Side-chain swaps in a minibinder against a DUF192 domain-containing protein

The starting design was a 75-residue minibinder that rested its first helix, a strand and nearby loops against a DUF192 domain-containing protein. None of the binders described here was made or assayed, so every structure and binding effect is a prediction.

Target sequence: MRKDSLKLFLILFLLACSTDNPKDKESKKIFHIKATCKGNILYLEVAETPEEIKKGLMFRESLPESTGMLFVFPGEDYLSFWMRNTYIPLSIAFLDSQGIIVDIQKMRPLDEKPHTSRKKASLAIETNEGWFQHHHIEIGDTFKIPGYTLIQN

Starting binder: MSEKEKEIRRDLEFAIEVAKIMKELGSKKKYIKGLDSEIGLSIDPSEPYSIEELIEKFKEQGVSEENIKYLKDNI

Backbone model:
């Protein structure tokens, strides 16, 4: 597994961008990874640092079709999400480390009640509400997420 | 109530509800995983905390004794 290459690339990219410190408005690049499930493609931004996980999809007015966000947690445990400052209706899939979906929930805009996984998970995917149902993706199905799941090929 | 105190109270409400859910799931470590606010409490959403650890984190961040009591009374 070459997780060091991804982290090193991001660190070097940030350091290189800071050498001349271009004036403000230089937003960091948003990287999408290609995840697949049952032949369906979902393009995911990655939230892996505490700051990225905290922000999530807050403040977004919309989310392009077949895009979403992958949340990466150390280890497996019950995960709780809220919709504070989140205006987009979302569906969330909770995944184990192999990419198997263990729970799916819908989350209404601005609902601050906890949306907690019913099984232990180490990954979560947020995307537009109803996306999993529309593509016939259910609990027990497997996402392949390069660099983040143990499922190869 | 100040804007900061309102945000802290909202964070405490979330923590209380998560603790209730974790108890129902039989989790031995009652913890908060989730997102904190820009103004409110700052905890690492990727770390599990016991209730005691969470209270200590809130005290370190200057949460009032009134709000700590509120948390304890509602868990």
């Amino acid at each position: 597994m070459r997780k060091d290459s991804l982290k090193l690339f991001l660190i070097l990219f940030l350091l290189a961008c800071s050498t001349d410190n271009p004036k403000d408005k230089e937003s960091k690049k948003i990287f999408h990874i290609k995840a697949t499930c049952k032949g369906n493609i979902l393009y995911l931004e990655v939230a892996e640092t505490p700051e990225e996980i905290k922000k999530g999809l807050m403040f977004r007015e919309s989310l392009p079709e077949s895009t979403g966000m992958l949340f990466v947690f150390p280890g497996e445990d019950y995960l709780s999400f809220w919709m504070r400052n989140t205006y987009i209706p979302l569906s969330i899939a909770f995944l184990d480390s192999q990419g198997i979906i263990v729970d799916i929930q819908k989350m209404r805009p601005l609902d601050e009640k906890p949306h907690t996984s019913r099984k232990k998970a180490s990954l979560a995917i947020e995307t537009n509400e109803g996306w999993f149902q529309h593509h016939h993706i259910e609990i027990g199905d497997t996402f392949k997420i390069p660099g983040y799941t143990l499922i190869q090929n | 109530m100040s804007e900061k105190e309102k945000e802290i109270r909202r964070d405490l409400e979330f923590a209380i509800e998560v603790a209730k859910i974790m108890k129902e799931l039989g989790s031995k470590k009652k913890y908060i995983k989730g997102l904190d606010s820009e103004i409110g409490l700052s905890i690492d959403p990727s770390e599990p905390y016991s209730i005691e650890e969470l209270i200590e984190k809130f005290k370190e961040q200057g949460v009032s004794e009134e709000n700590i009591k509120y948390l304890k009374d509602n868990i």

Along the binder's helix, Glu7 and Asp11 formed salt bridges with target Arg84, while Phe14, Val18, Ile21 and Leu25 covered a surface including target Trp82, Pro114 and Tyr78. The binder's strand lay beside target Asp77 and Leu79, and a later loop reached target Pro50, Ile53 and Pro74.

The first mutant changed binder Pro45 to Ala, in that loop, where the ring had rested on target Pro50 and Ile53. Predicted binding was about the same, and the starting design remained the running best. The binder shifted, leaving the alanine grazing target Asp77 and binder Asp44 away from target Pro50. The proline may have mattered more for placement than for strength.

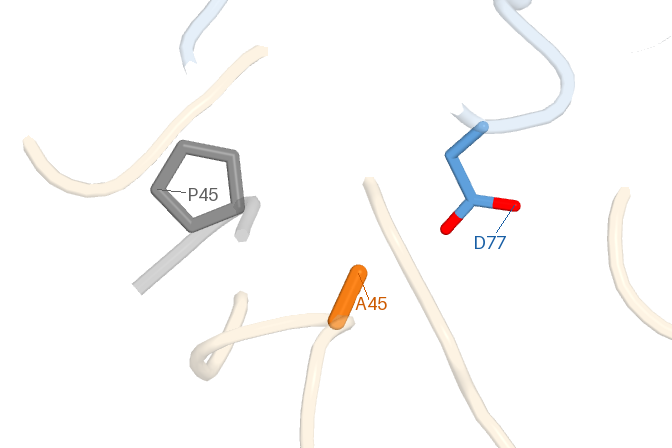
Pro45 to Ala near target Asp77, with the old binder laid onto the new pose, the old side chain gray, the new one orange and target residues blue. The close-ups each come from a single predicted structure, whose polar contacts are dashed; the description keeps to bonds found in a majority of the models.

The next mutant combined Asp11 to Gln in the helix with Ser46 to Arg in the loop. The aspartate had paired with target Arg84, and the serine had touched target Pro74. Predicted binding was much stronger, making this the running best. Arg46 hydrogen-bonded to the backbone of target Glu48 and lay across Thr49, Pro50, Ile53 and Pro74, while binder Lys33 gained a backbone hydrogen bond with target Trp82. Gln11 made little contact, and binder Arg10 lost its salt bridge to target Glu112. Arginine's reach is a plausible explanation, but neither swap was tried alone.

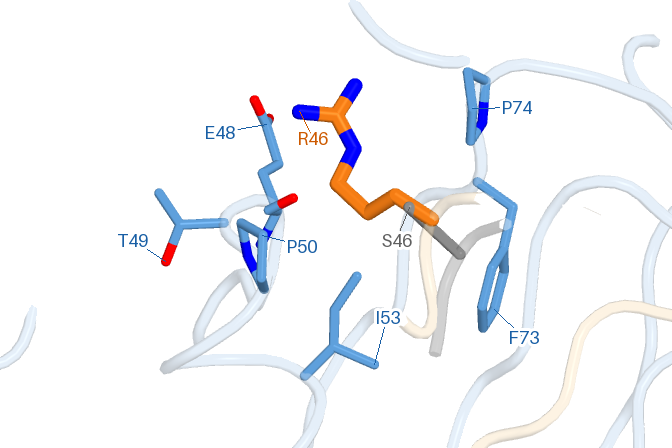
Ser46 to Arg, with target Glu48, Thr49, Pro50, Ile53 and Pro74.

On the binder's strand, Tyr31 to Asp replaced a ring that lay against target Phe73, Pro74, Gly75, Asp77 and Leu79 and hydrogen-bonded to the Gly75 backbone. The swap was expected to hurt badly and was dropped. The mutant could not be placed reliably on the target. A short, charged side chain was probably a poor substitute on this largely nonpolar patch.

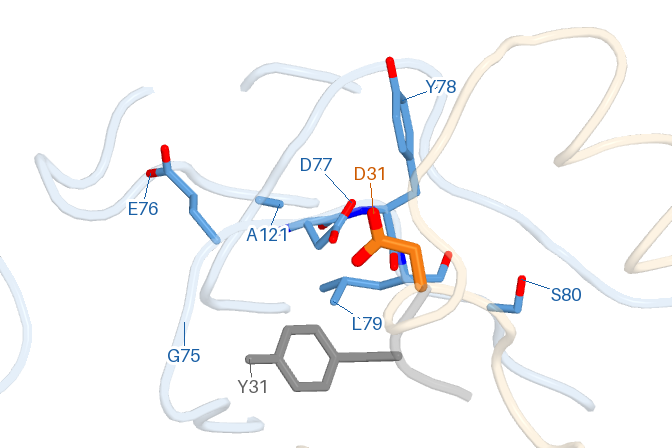
Tyr31 to Asp, laid onto the earlier pose beside target Gly75 through Ser80.

Ser27 to Thr altered a binder loop residue that leaned on target Tyr78. This swap was expected to help, and it joined the running best. Threonine touched the same tyrosine, while binder Lys30 lost contact with target Thr116. The added methyl group may have fitted the ring more snugly.

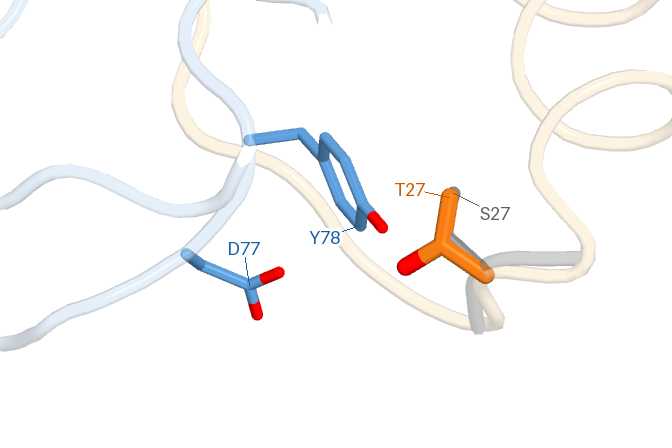
Ser27 to Thr, with target Asp77 and Tyr78.

Back on the strand, binder Lys33 was changed to His. Lysine had lain against target Ile53, Phe71 and Phe81, its backbone paired with Ser80 and Trp82. Predicted binding weakened, so lysine stayed. The binder moved, and the histidine met Leu8 and Leu10 near the start of the target chain. A short, rigid ring perhaps could not fill the space that the flexible lysine had occupied.

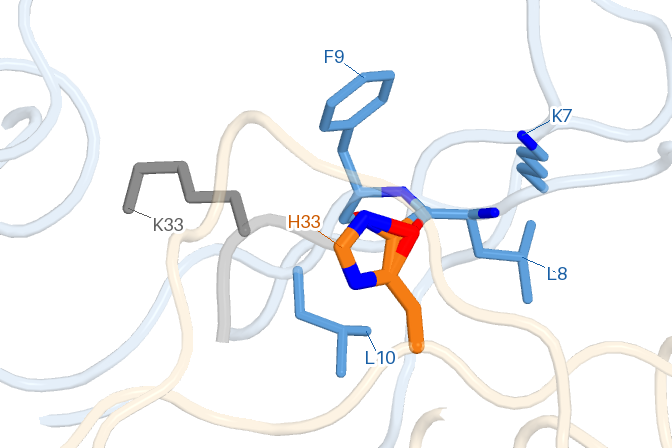
Lys33 to His near target Leu8 and Leu10, with the old binder laid onto the new pose.

Gly34 to Gln added a side chain just past the binder's strand, where glycine had only brushed target Trp82. The result was much weaker predicted binding, and the swap was discarded. Glutamine reached target Ser80 and Phe81, but the backbone bond between binder Lys33 and target Trp82 disappeared. Making room for a side chain seems to have disturbed the strand pairing.

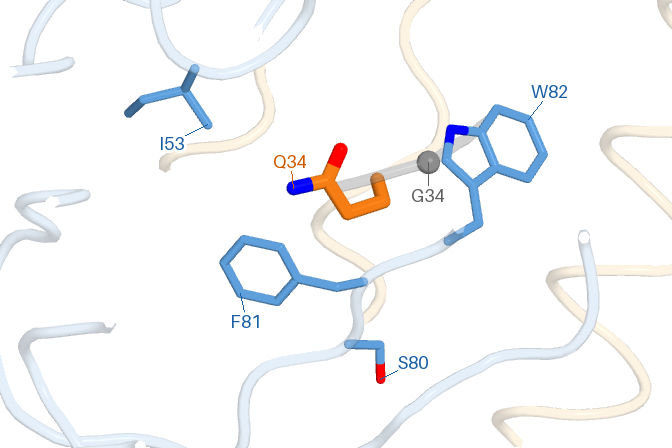
Gly34 to Gln, with target Ile53, Ser80, Phe81 and Trp82.

In the loop just before the strand, Lys30 to Thr replaced a residue that touched target Tyr78 and hydrogen-bonded to Ser80. It was expected to help greatly, and the mutant became the running best. Threonine kept both interactions and added hydrogen bonds to the backbones of those same target residues. Its hydroxyl, held close to the main chain, probably secured this end of the paired strands.

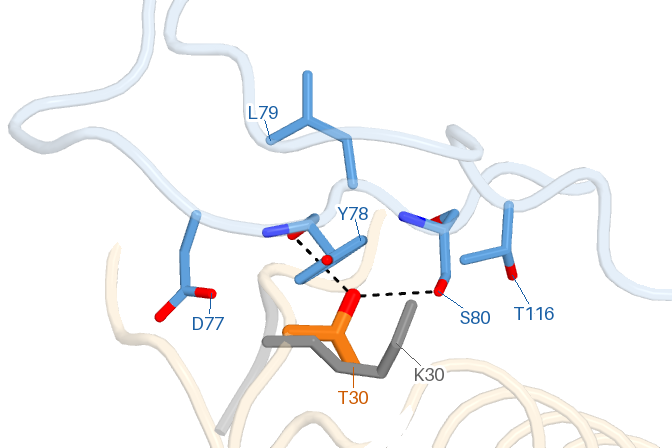
Lys30 to Thr, with target Tyr78, Leu79, Ser80 and Thr116.

Arg46 to Lys came next. The binder's arginine now hydrogen-bonded to the backbones of target Glu48 and Val72, besides covering the patch around Pro50. Predicted binding hardly moved, and arginine was retained. Lysine kept the Glu48 bond and most of the packing, though it lost Val72 and Thr49, suggesting that either long, positive side chain could serve.

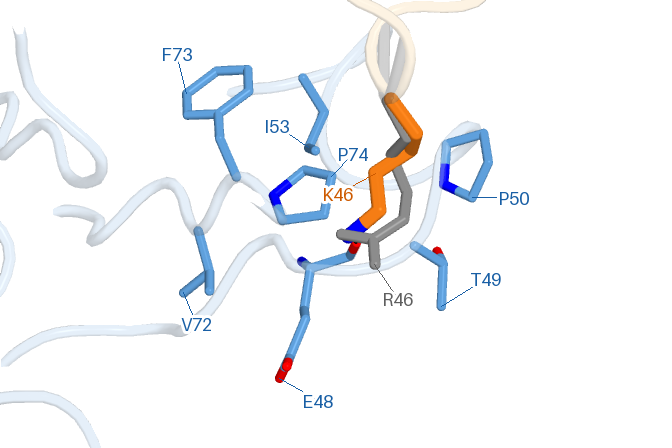
Arg46 to Lys, with target Glu48, Pro50, Ile53, Val72 and Pro74.

Ile43 to Thr changed a binder loop residue in only marginal contact with target Lys54. The swap was expected to hurt and was left behind. Threonine was just as peripheral, but binder Thr30 lost its bond to the target Ser80 backbone. The local contacts did not explain the result, although isoleucine may have supported the binder's own shape.

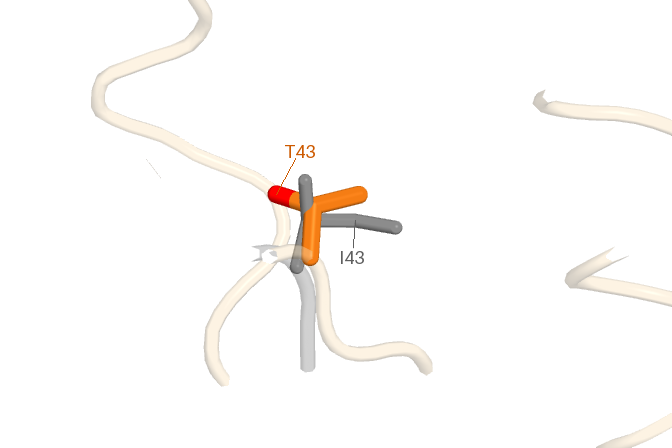
Ile43 to Thr, with no target residue close enough to be drawn.

Leu35 to Val shortened a binder loop side chain that skimmed target Trp82. Predicted binding was essentially unchanged, as was the running best. Valine skimmed the same ring, so leucine's extra length apparently added little.

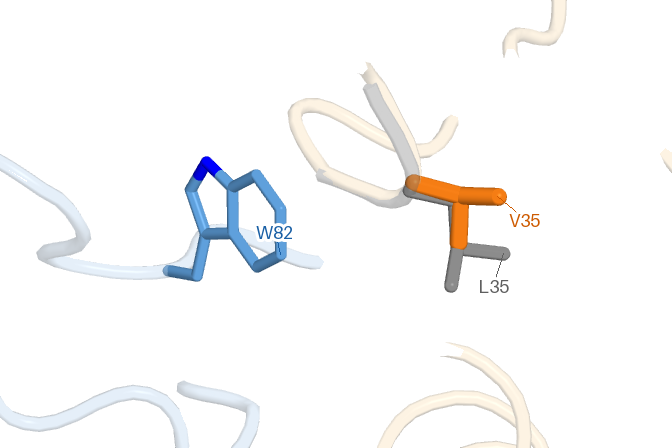
Leu35 to Val beside target Trp82.

At the same lightly engaged position, Leu35 to Tyr introduced an aromatic ring. Predicted binding came out weaker, and leucine stayed. Tyrosine made only glancing contact with target Lys54 and Trp82, while binder Phe14 gained contact with target Phe81. These contacts offered no clear cause, though the ring may have been too bulky for the loop.

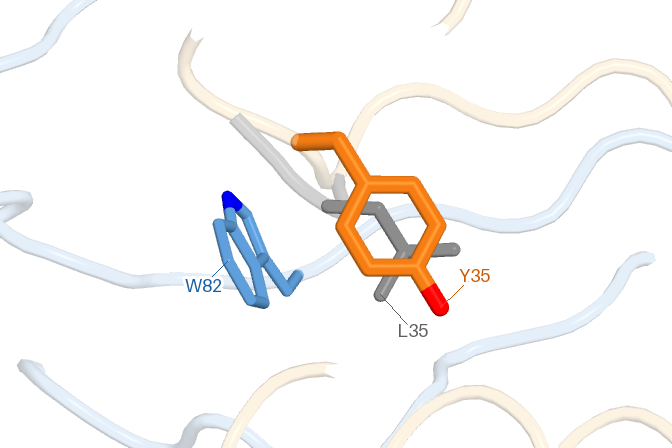
Leu35 to Tyr beside target Trp82.

Another mutant paired Lys33 to Arg with Arg46 to Pro, changing both the strand residue that lay on target Ile53, Phe71 and Phe81 and the loop residue bonded to target Glu48 and Val72. Together they were expected to hurt severely, and neither was kept. Arg33 added hydrogen bonds to the backbones of target Ile53, Lys54, Lys55 and Trp82. However, Pro46 scarcely reached target Pro74, and binder Thr30 lost its bond to the target Ser80 backbone. Losing the long loop side chain plausibly outweighed any gain, though the two effects could not be separated.

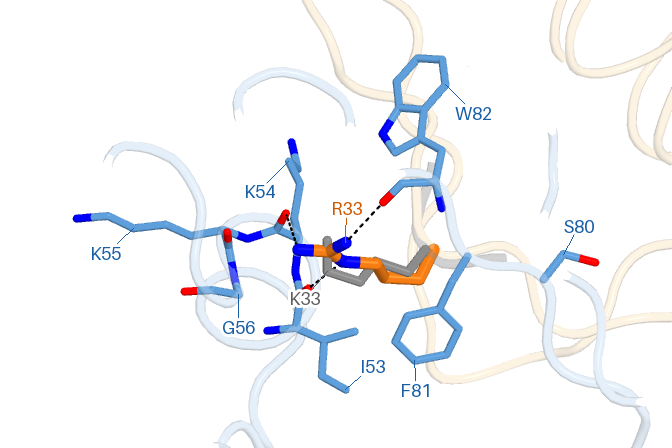
Lys33 to Arg, with target Ile53, Lys54, Lys55, Phe81 and Trp82.

Glu7 to Ser in the helix was tried with Leu35 to Ile in the loop. Glutamate had formed a salt bridge with target Arg84, and leucine had grazed target Trp82. Predicted binding was far weaker, so the running best stood. Serine still hydrogen-bonded to Arg84, and isoleucine remained peripheral. Binder Arg10 regained its salt bridge to target Glu112, but Thr30 lost its bond to the target Ser80 backbone. The missing negative charge may have been costly, although isoleucine could share the blame.

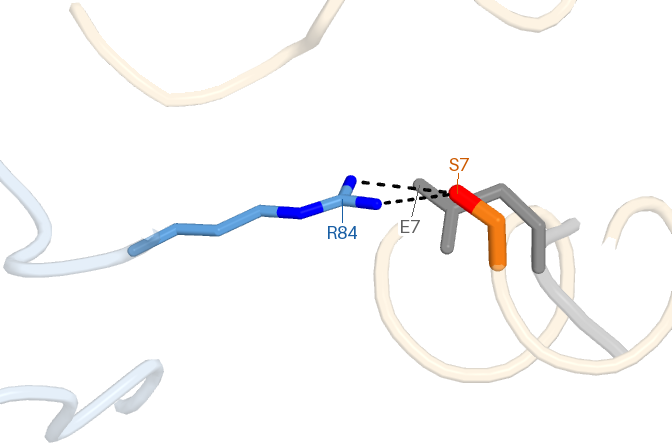
Glu7 to Ser beside target Arg84.

Tyr31 to Met and Lys33 to Leu together changed the binder's strand where it met target Phe73, Gly75, Phe71 and Phe81. This pair was expected to hurt a great deal and was set aside. Methionine lost contact with target Pro74 and Gly75, leucine lost Phe71 and the backbone bond to Trp82, and binder Thr30 and Arg46 also gave up hydrogen bonds. Neither swap was isolated, but being nonpolar was apparently not enough for this strand.

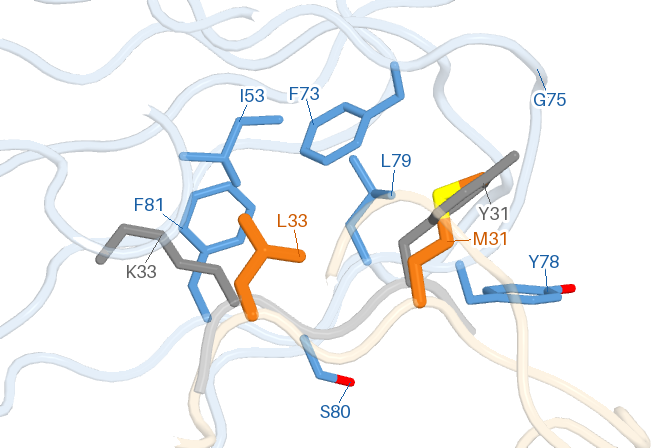
Tyr31 to Met and Lys33 to Leu, with target Ile53, Phe73, Gly75, Leu79 and Phe81.

Asp44 to Ile was combined with Pro45 to Lys. In this binder loop, aspartate had just reached target Pro50, while proline sat against Pro50, Ile53 and Lys54. Predicted binding became much weaker, and both swaps were rejected. No dependable bound arrangement emerged. Since alanine had been tolerated at position 45 in the starting design, losing proline may not be the whole story. A positive charge near target Lys54, or the loss of aspartate, could have contributed.

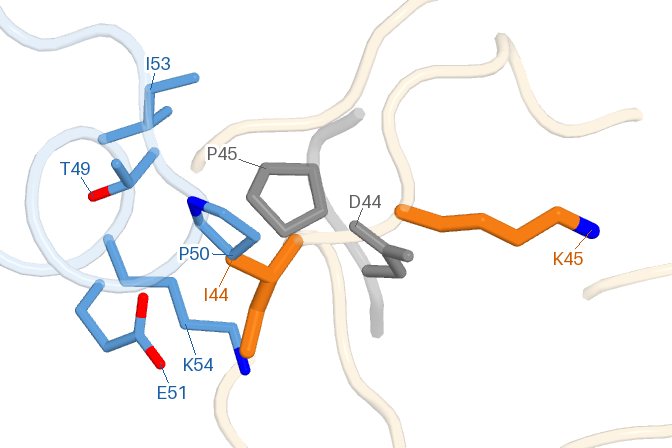
Asp44 to Ile and Pro45 to Lys, laid onto the earlier pose near target Pro50, Ile53 and Lys54.

Leu35 to Lys put a charge where the binder's leucine had lightly touched target Trp82. It was expected to hurt substantially and was not adopted. Lysine made faint contact with target Lys54 and Trp82, and binder Arg46 lost its bond to the target Val72 backbone. Repulsion from Lys54 is one possible reason.

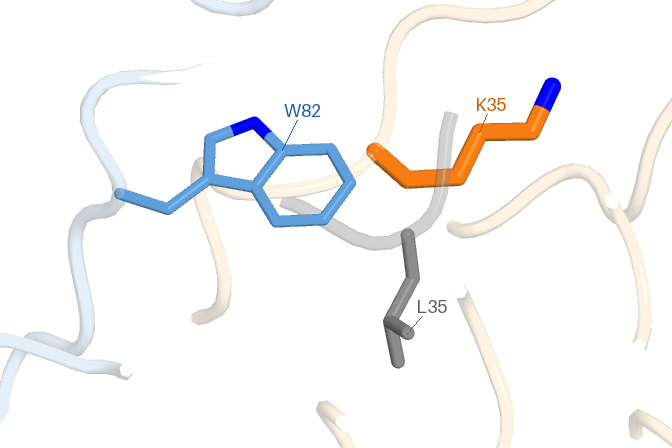
Leu35 to Lys beside target Trp82.

The best design overall carried Asp11 to Gln, Ser27 to Thr, Lys30 to Thr and Ser46 to Arg. Its predicted binding was far stronger than that of the starting design, and its interface was modelled with confidence.

Final binder: MSEKEKEIRRQLEFAIEVAKIMKELGTKKTYIKGLDSEIGLSIDPREPYSIEELIEKFKEQGVSEENIKYLKDNI

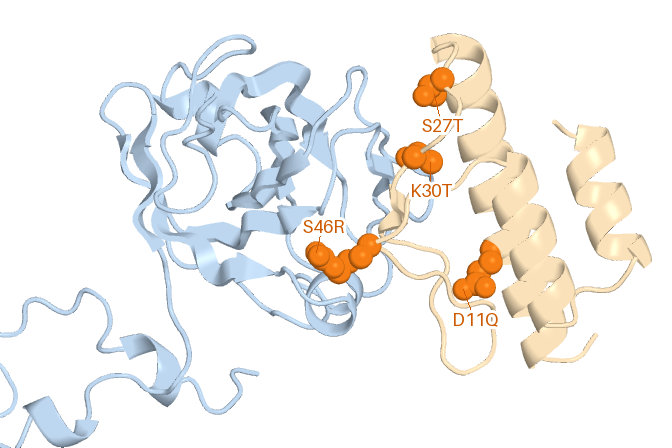
The final complex, with the target pale blue, the binder pale orange and the side chains that differ from the start as orange spheres.

For this target, the predictions favored a binder strand paired with the backbone of target Tyr78, Ser80 and Trp82. That strand did best with Tyr31 against the patch around target Phe73, a long, flexible Lys33 over target Phe81, and glycine at position 34. Just before it, threonine was preferred at position 27 for packing and at position 30 for hydrogen bonding. Binder position 46 suited a long, positive residue, arginine or lysine, reaching the backbone of target Glu48. The helix kept nonpolar side chains over target Trp82 and Pro114 and an acidic Glu7 opposite target Arg84, though these were never varied alone.

The predictions argued against aspartate at binder position 31, histidine at 33, glutamine at 34 and threonine at 43. Even the peripheral position 35 favored leucine or valine over tyrosine or lysine. Added contacts did not rescue mutants that also lost hydrogen bonds to the target's backbone.